The target is a bacterial carboxymuconolactone decarboxylase-like domain-containing protein.

Target sequence: MRMNYQAAAPDVMTAMIGLETYLARQSRREDGVDKPLMELVKIRVSQINGCAYCLDMHTKDARALGETEQRIYALSAWRETPFFTDRERAALTWAEANTLLPQGVSQQLFEEVREYFSEAQLANLTLAIATINAWNRFGVSFAPVPGSYQPG

Starting minibinder sequence: GDKEIKNIIYIIAKSNAKQIADAGDPDAEQDLLDTKEIFRKYSSYGQNPKLLDLFYSLLKKFYEEERKAQQ

Predicted starting complex, target first:
């Protein structure tokens, strides 16, 4: 571990846990995004950003929710597989565009994704993507050691 | 030391309890359990069972205080 950011700036955790609490609550509502889809998105974003700590955590969480190993193994090449539903593919495309943000988010992509997500669902999905991107910055910048996390 | 750690736990518990109470979710019991798990998962203090128990105890206490205040 390069730096213990939680000890250096403890109030960071107040903010980050607040986001996770909101997202968990919304995942049980019609205007939210369910936990299995959120974990799939979190894995994909963590692959793009190279966050080993987040990959260890979220692959374990996805498995605990019933995700298959084969879908996780193929996730980095999801476009080339028939393993994901159209709704899952829409979320993954949105997650990639919002992670590789300098490449932009096109009107066409927005319209395609809106076919599968209400305005409220898309806002919450976008927050989930932003939140995992934030966690990835802590994981890559301060290099906590992965492996010890176990799902509850 | 211990005083600083307990104050951090206090702040996180109070902030999240208010968020849950403000939401008015019919399944607030699950929201409290989810928040306990989020604290265990993401906070370095959540890996200590005594601090996790303290967090959850404070979370429930502050939730009930907020809920009553909103009646």
């Amino acid at each position: 571990m390069r730096m213990n950011y939680q000890a250096a700036a403890p109030d960071v955790m107040t903010a980050m846990i607040g986001l996770e609490t909101y997202l968990a609550r919304q995942s049980r509502r019609e205007d939210g995004v369910d936990k299995p889809l959120m974990e799939l998105v979190k894995i994909r974003v963590s692959q793009i950003n190279g966050c080993a700590y987040c990959l260890d955590m979220h692959t374990k969480d996805a498995r605990a929710l019933g995700e298959t190993e084969q879908r996780i193994y193929a996730l980095s090449a999801w476009r080339e597989t028939p393993f994901f539903t159209d709704r899952e593919r829409a979320a993954l495309t949105w997650a990639e565009a919002n992670t590789l943000l300098p490449q932009g988010v096109s009107q066409q992509l927005f319209e395609e994704v809106r076919e599968y997500f209400s305005e409220a669902q898309l806002a919450n999905l976008t927050l989930a993507i932003a939140t995992i991107n934030a966690w990835n910055r802590f994981g890559v910048s301060f290099a906590p050691v992965p492996g010890s996390y176990q799902p509850g | 030391g211990d005083k600083e750690i307990k104050n951090i736990i206090y702040i996180i518990a109070k902030s999240n309890a208010k968020q849950i109470a403000d939401a008015g979710d019919p399944d607030a019991e699950q929201d409290l359990l989810d928040t306990k798990e989020i604290f265990r998962k993401y906070s370095s203090y959540g890996q200590n069972p005594k601090l996790l128990d303290l967090f959850y105890s404070l979370l429930k206490k502050f939730y009930e205080e907020e809920r009553k205040a909103q009646q």

All structures and binding effects described here are computed, not measured.

The first design makes the edit I12L in the starting binder, which is the reference until a variant outscores it. I12, on helix 1, rests against the target's T14 and I17. Predicted affinity falls. The leucine keeps T14 but trades I17 for M13, so the branching of the side chain may matter here as well as its hydrophobicity.

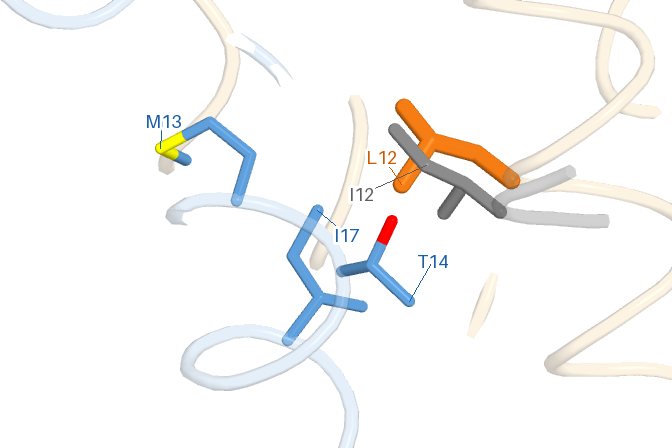
I12L beside target M13, T14 and I17, with the old side chain gray, the new one orange and target residues blue. Here and below, any dashes link polar atoms that lie close in one sampled model; a bond that most other predictions lack is treated as absent in the text.

D34E lengthens an acidic residue on helix 2 that forms a salt bridge with target R28. The design scores below the reference. The glutamate pairs with target R28 and K35, but the binder's D25 and D27 lose their own bridges to R28. The extra reach probably disturbs the acidic cluster around this arginine.

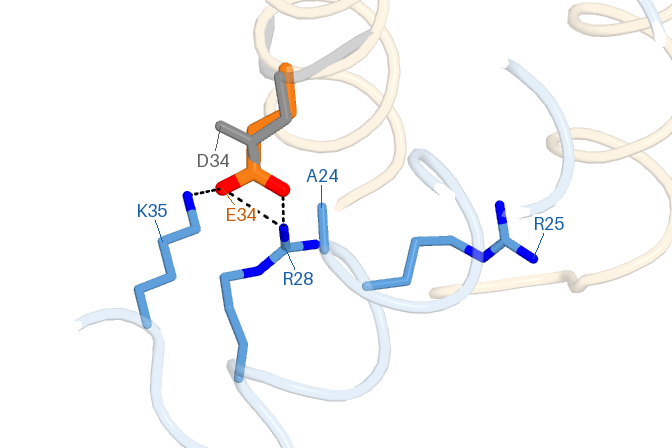
D34E with target A24, R25, R28 and K35.

K36R/S44F combines an edit on helix 2, where K36 has no lasting target contact, with one in the following loop, where S44 hydrogen-bonds to target Q6. The modelled interaction gets stronger, and this design becomes the reference. F44 keeps the backbone hydrogen bond to Q6 and nestles among target M1, N4, Y5, Q6, Y53 and P144, while R36 stays unengaged. Burial of the ring is the likelier cause, though the edits are not tested separately.

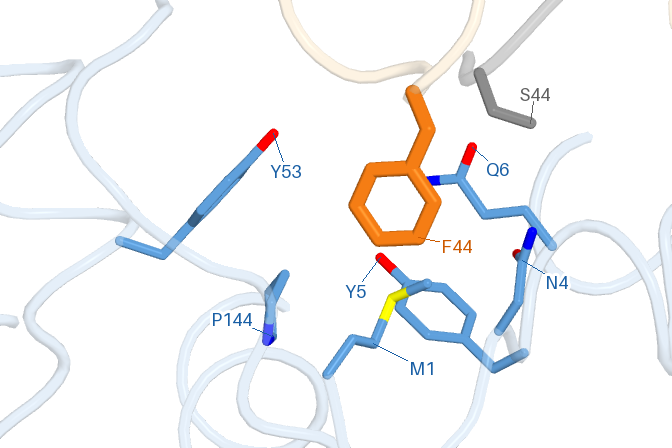
S44F among target M1, N4, Y5, Q6, Y53 and P144.

On helix 1, I11Y replaces an isoleucine that now leans on target P10. The edit is predicted to be harmful. The tyrosine lies against target D11 instead, and the binder's I12 also lets go of P10. A compact aliphatic group seems the better partner for the nonpolar proline ring.

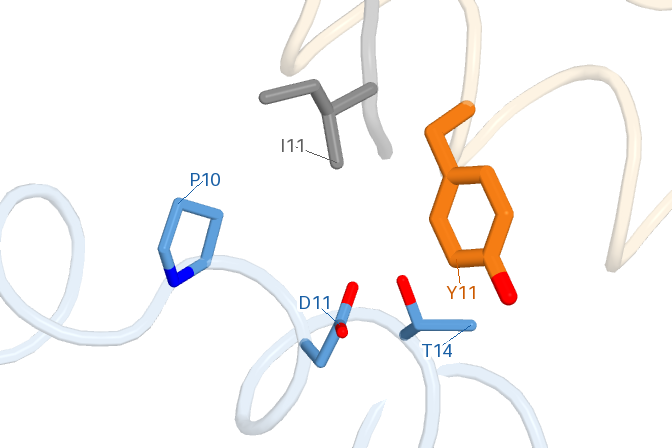
I11Y near target P10, D11 and T14.

The binder's N16, also on helix 1, touches target T14 and I17 and hydrogen-bonds to the T14 backbone. With N16W, the result is a predicted loss. Tryptophan retains these contacts and adds target G18, but the binder's I12 and S15 come away from P10 and T14, respectively. Its bulk may shift the helix.

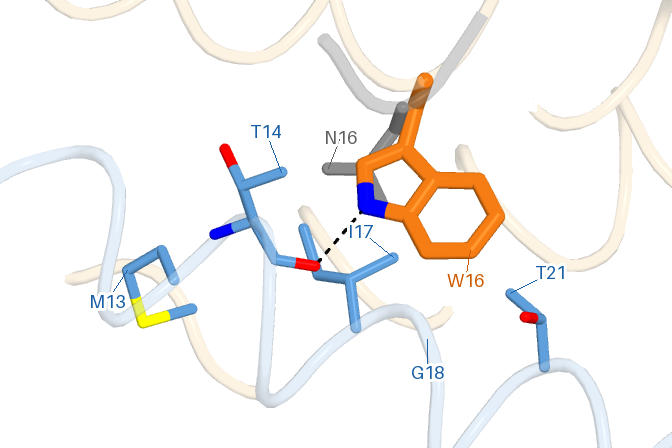
N16W with target M13, T14, I17, G18 and T21.

R40F/F44H alters both R40 on helix 2, which hydrogen-bonds to target Y149 and the Q150 backbone, and the loop phenylalanine lodged by target Y5, Y53 and P144. The modelled interaction gets weaker. F40 touches only target G152, and H44 keeps only M1 and Q6. The missing hydrogen bonds, the smaller and more polar ring at 44, or both could be responsible.

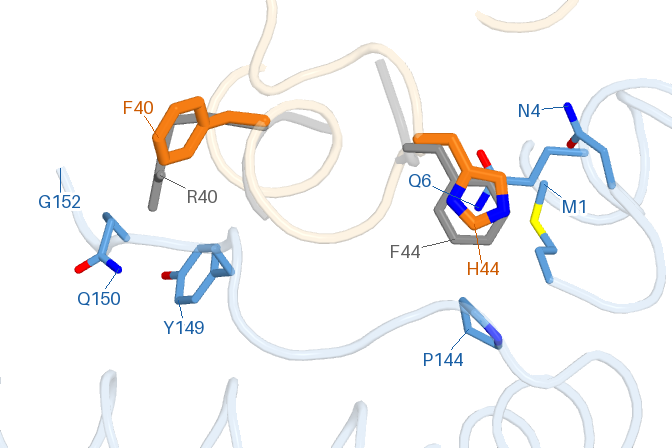
R40F and F44H with target M1, N4, Q6, P144, Y149, Q150 and G152.

In I8A/F44K, the residues replaced are I8, which sits on helix 1 against target A7 and P10, and F44 in its pocket. Predicted affinity falls sharply. A8 hardly reaches P10, and K44 holds on to target Q6 alone. Stripping nonpolar contact from two sites at once plausibly explains the size of the drop.

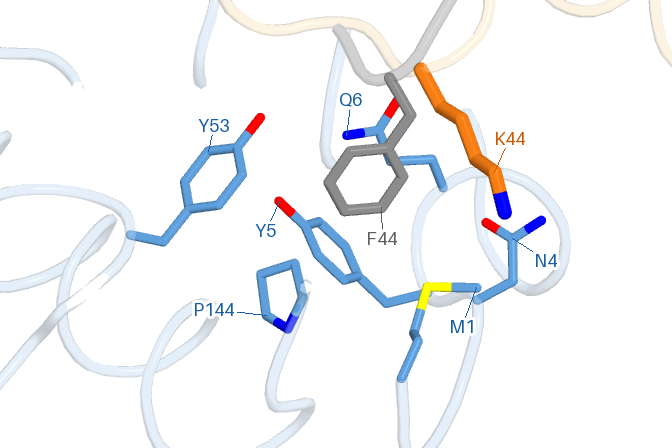
F44K among target M1, N4, Y5, Q6, Y53 and P144.

N16L/F44K pairs the same loop edit with replacement of the asparagine bonded to the target's T14 backbone. This design scores below the reference. L16 still lies on target T14 and I17 but cannot make that bond, and K44 keeps just its backbone bond to Q6. The vacated pocket is a likely contributor, leaving the leucine's own effect unknown.

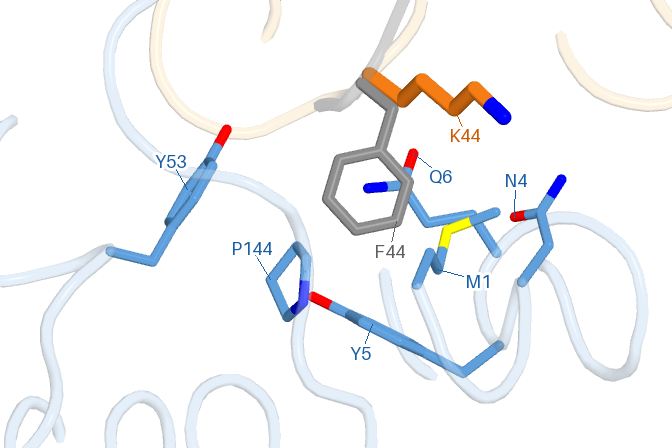
F44K with target M1, N4, Y5, Q6, Y53 and P144 around it.

L51Y changes a helix 3 residue that has no persistent contact with the target. The edit is predicted to be helpful and joins K36R/S44F in the reference. The tyrosine does not engage the target either, and the binder's D27 loses its salt bridge to target R28. The contacts do not explain the gain.

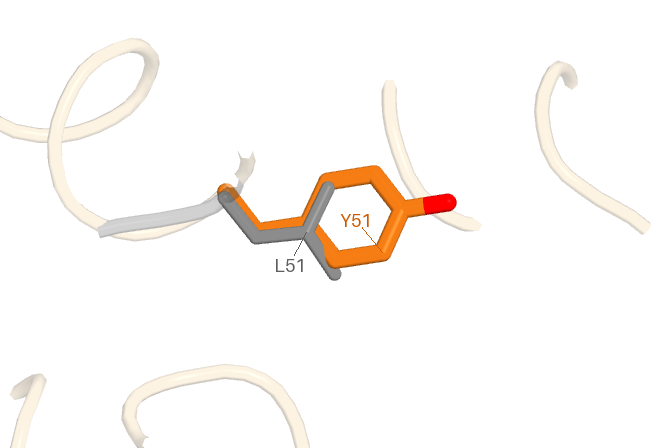
L51Y, with no target residue near enough to be drawn.

I5T/F44K swaps I5, a helix 1 residue without a regular target partner, along with the F44 ring beside target Y5, Y53 and P144. The outcome is a predicted loss. T5 remains unengaged, while K44 keeps only target M1 and the backbone bond to Q6. Every design with K44 fares worse, which suggests that a flexible, charged chain cannot stand in for the ring, although F44K never appears alone.

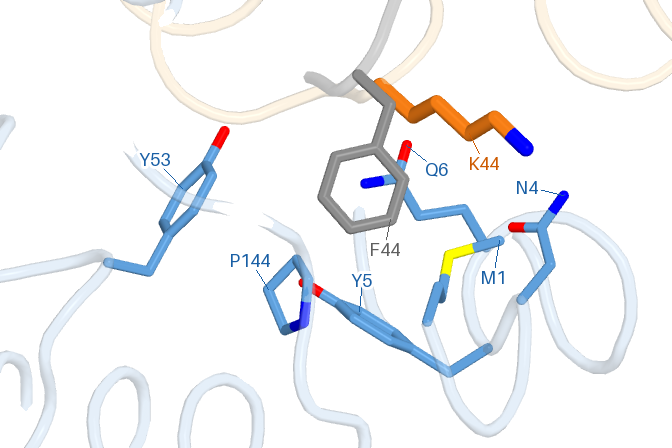
F44K next to target M1, N4, Y5, Q6, Y53 and P144.

S43W enlarges a loop residue that only grazes target Q6 and M13 in this reference. The modelled interaction weakens. Tryptophan makes fuller contact with both, but the binder's I8, I11 and S15 separate from target A7, P10 and T14, respectively. Making room for the indole appears to reseat helix 1.

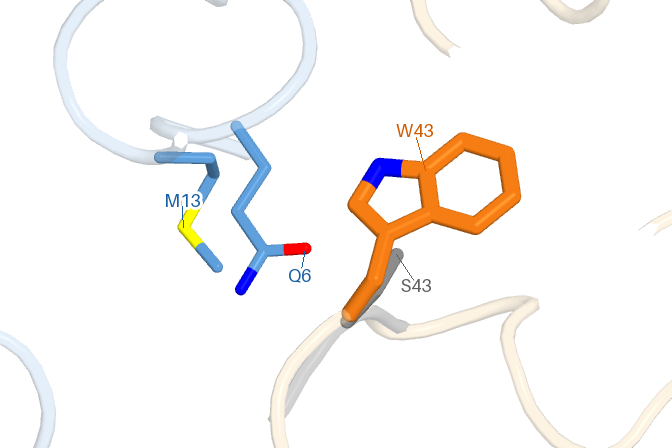
S43W beside target Q6 and M13.

S15G removes a helix 1 side chain that lies against target T14. Predicted affinity rises, and the edit is carried into the reference. Glycine scarcely meets T14, while the binder's F39 now reaches target I17. Although glycine usually costs helix stability, here the space it frees may let the binder settle more snugly.

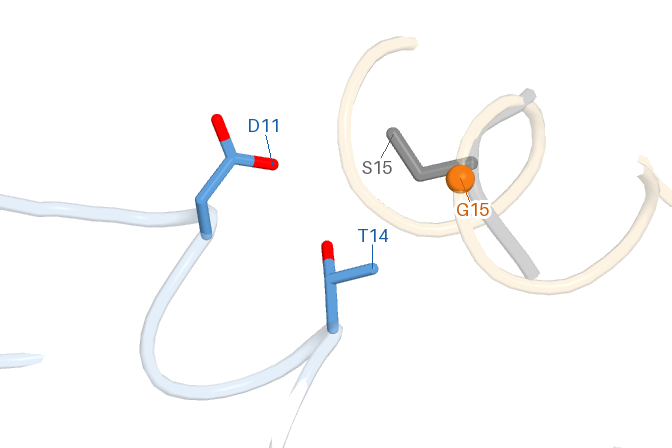
S15G near target D11 and T14.

I38A trims a helix 2 residue that spans target I17, E20 and T21. The edit is predicted to be harmless, but with no gain the reference keeps I38. Alanine touches I17 only, so the contacts with the two polar residues probably contribute little.

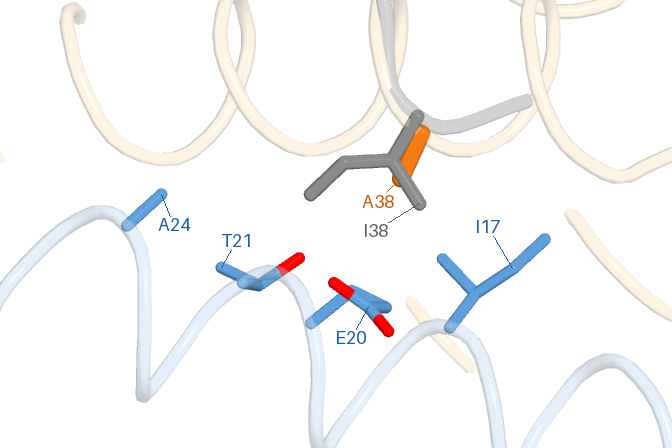
I38A with target I17, E20, T21 and A24.

One turn earlier on that helix, T35H replaces a threonine hydrogen-bonded to target T21. The design scores below the reference. Histidine presses on target I17 and T21 without that bond, and the binder's D31 loses its salt bridge to R28. A small hydroxyl-bearing side chain seems to fit this spot better than a ring.

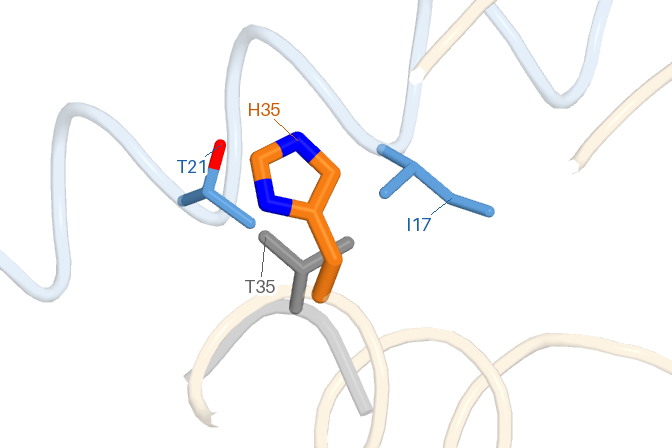
T35H beside target I17 and T21.

S43A takes the hydroxyl off the loop serine, which in the current reference hydrogen-bonds to target Q6. Predicted affinity holds about level, and the reference is unchanged. Alanine merely brushes target Q6 and M13. Taken with S43W, this suggests that small size matters more here than the hydrogen bond.

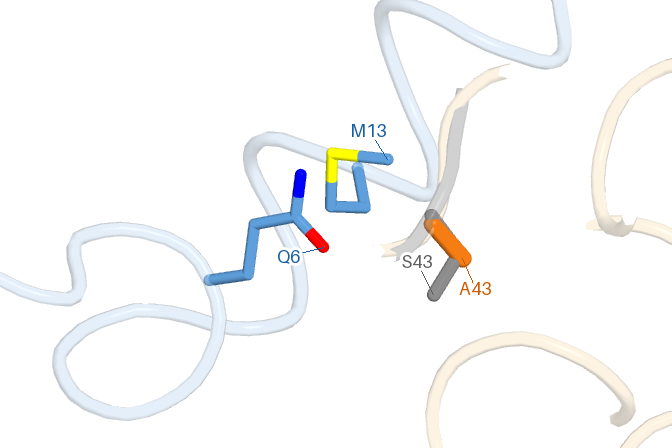
S43A beside target Q6 and M13.

N16T/K41W edits helices 1 and 2. N16 bonds to the target's T14 backbone, while K41 bridges target E39 and D61 and runs along M57 and Y149, close to the like-charged K42. Together the edits are predicted to be harmful. T16 touches target T14 and I17 without the bond, and W41 engages only Y149, through packing and a hydrogen bond. Losing the salt bridges is a plausible cause, but the share of each edit is unknown.

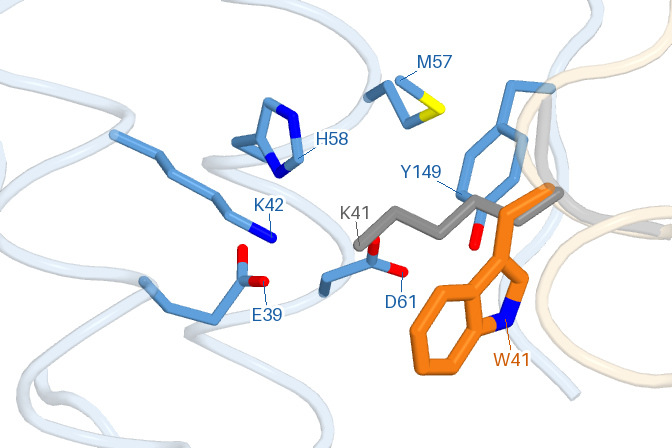
K41W among target E39, K42, M57, H58, D61 and Y149.

Y45L exchanges a loop tyrosine that hydrogen-bonds to target N4. The design scores about the same as the reference and is not carried forward. Leucine finds no steady partner, and the bonds from binder R40 to target Y149 and from binder S43 to target Q6 also lapse. These polar contacts appear dispensable, perhaps because water can replace them.

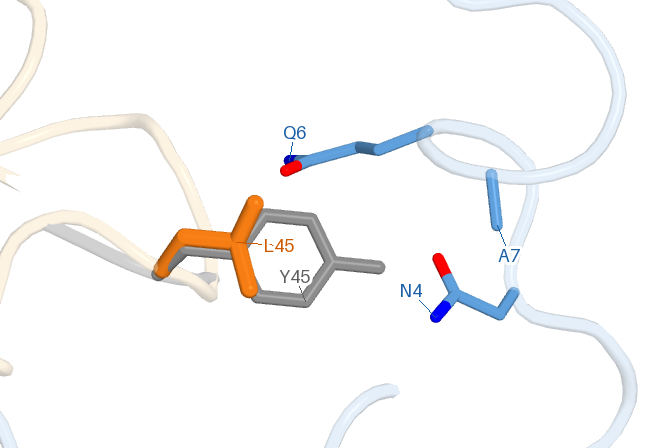
Y45L near target N4, Q6 and A7.

G15Q puts a side chain back on helix 1 where glycine just skims target T14. The modelled interaction gets weaker. Glutamine rests on T14, but the binder's I12 loses target P10. As with serine, a side chain here may hold the helix away from its preferred seat.

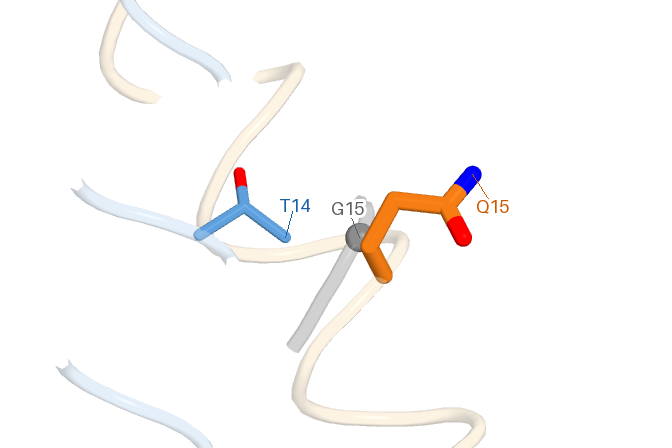
G15Q beside target T14.

I8V shortens the helix 1 isoleucine that covers target A7 and P10. There is no clear predicted gain or loss, and I8 stays. Valine preserves both contacts, so a slightly smaller branched hydrophobic residue appears sufficient.

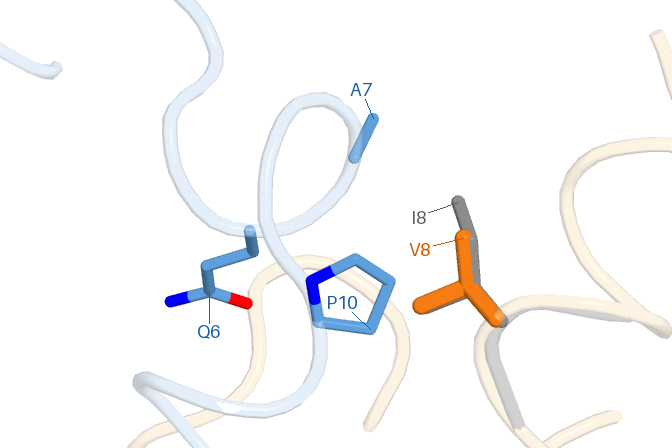
I8V with target Q6, A7 and P10.

The best design overall is S15G/K36R/S44F/L51Y. It scores far above the starting binder, and its interface is predicted with confidence.

Final sequence: GDKEIKNIIYIIAKGNAKQIADAGDPDAEQDLLDTREIFRKYSFYGQNPKYLDLFYSLLKKFYEEERKAQQ

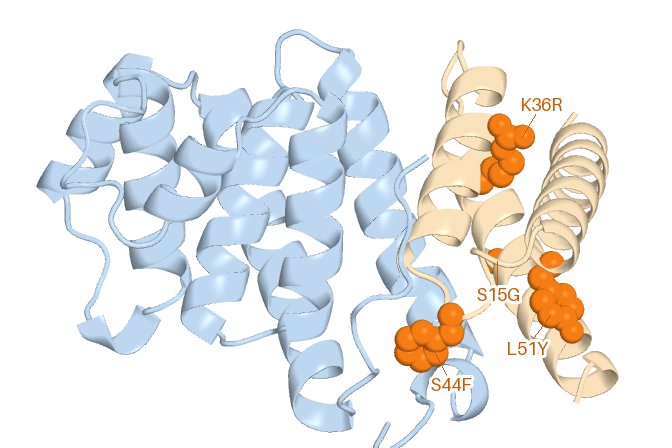
The final complex, with the target pale blue, the binder pale orange and the side chains that differ from the start as orange spheres.

For this target, the predictions favor phenylalanine at binder position 44, set among target M1, N4, Y5, Y53 and P144 with its backbone bonded to Q6. Designs with serine, histidine or lysine there score lower, though each comparison includes a second edit. On helix 2, the favored pattern is aspartate at 34 facing target R28, threonine at 35 bonded to T21 and, less certainly, arginine at 40 and lysine at 41, the latter between target E39 and D61. The binder's Y42 lies against target M57, H58 and W135 but is never varied.

Along helix 1, the models prefer branched aliphatic residues at 8, 11 and 12 around target P10, glycine at 15 opposite T14, and asparagine at 16. Tyrosine at 51 is also favored, for reasons the interface does not reveal. Alanine at 38 or 43 and leucine at 45 are each predicted to be harmless. The main thing to avoid is added bulk at binder positions 11, 15, 16, 35 and 43, where new local contacts come with losses elsewhere and predicted affinity falls.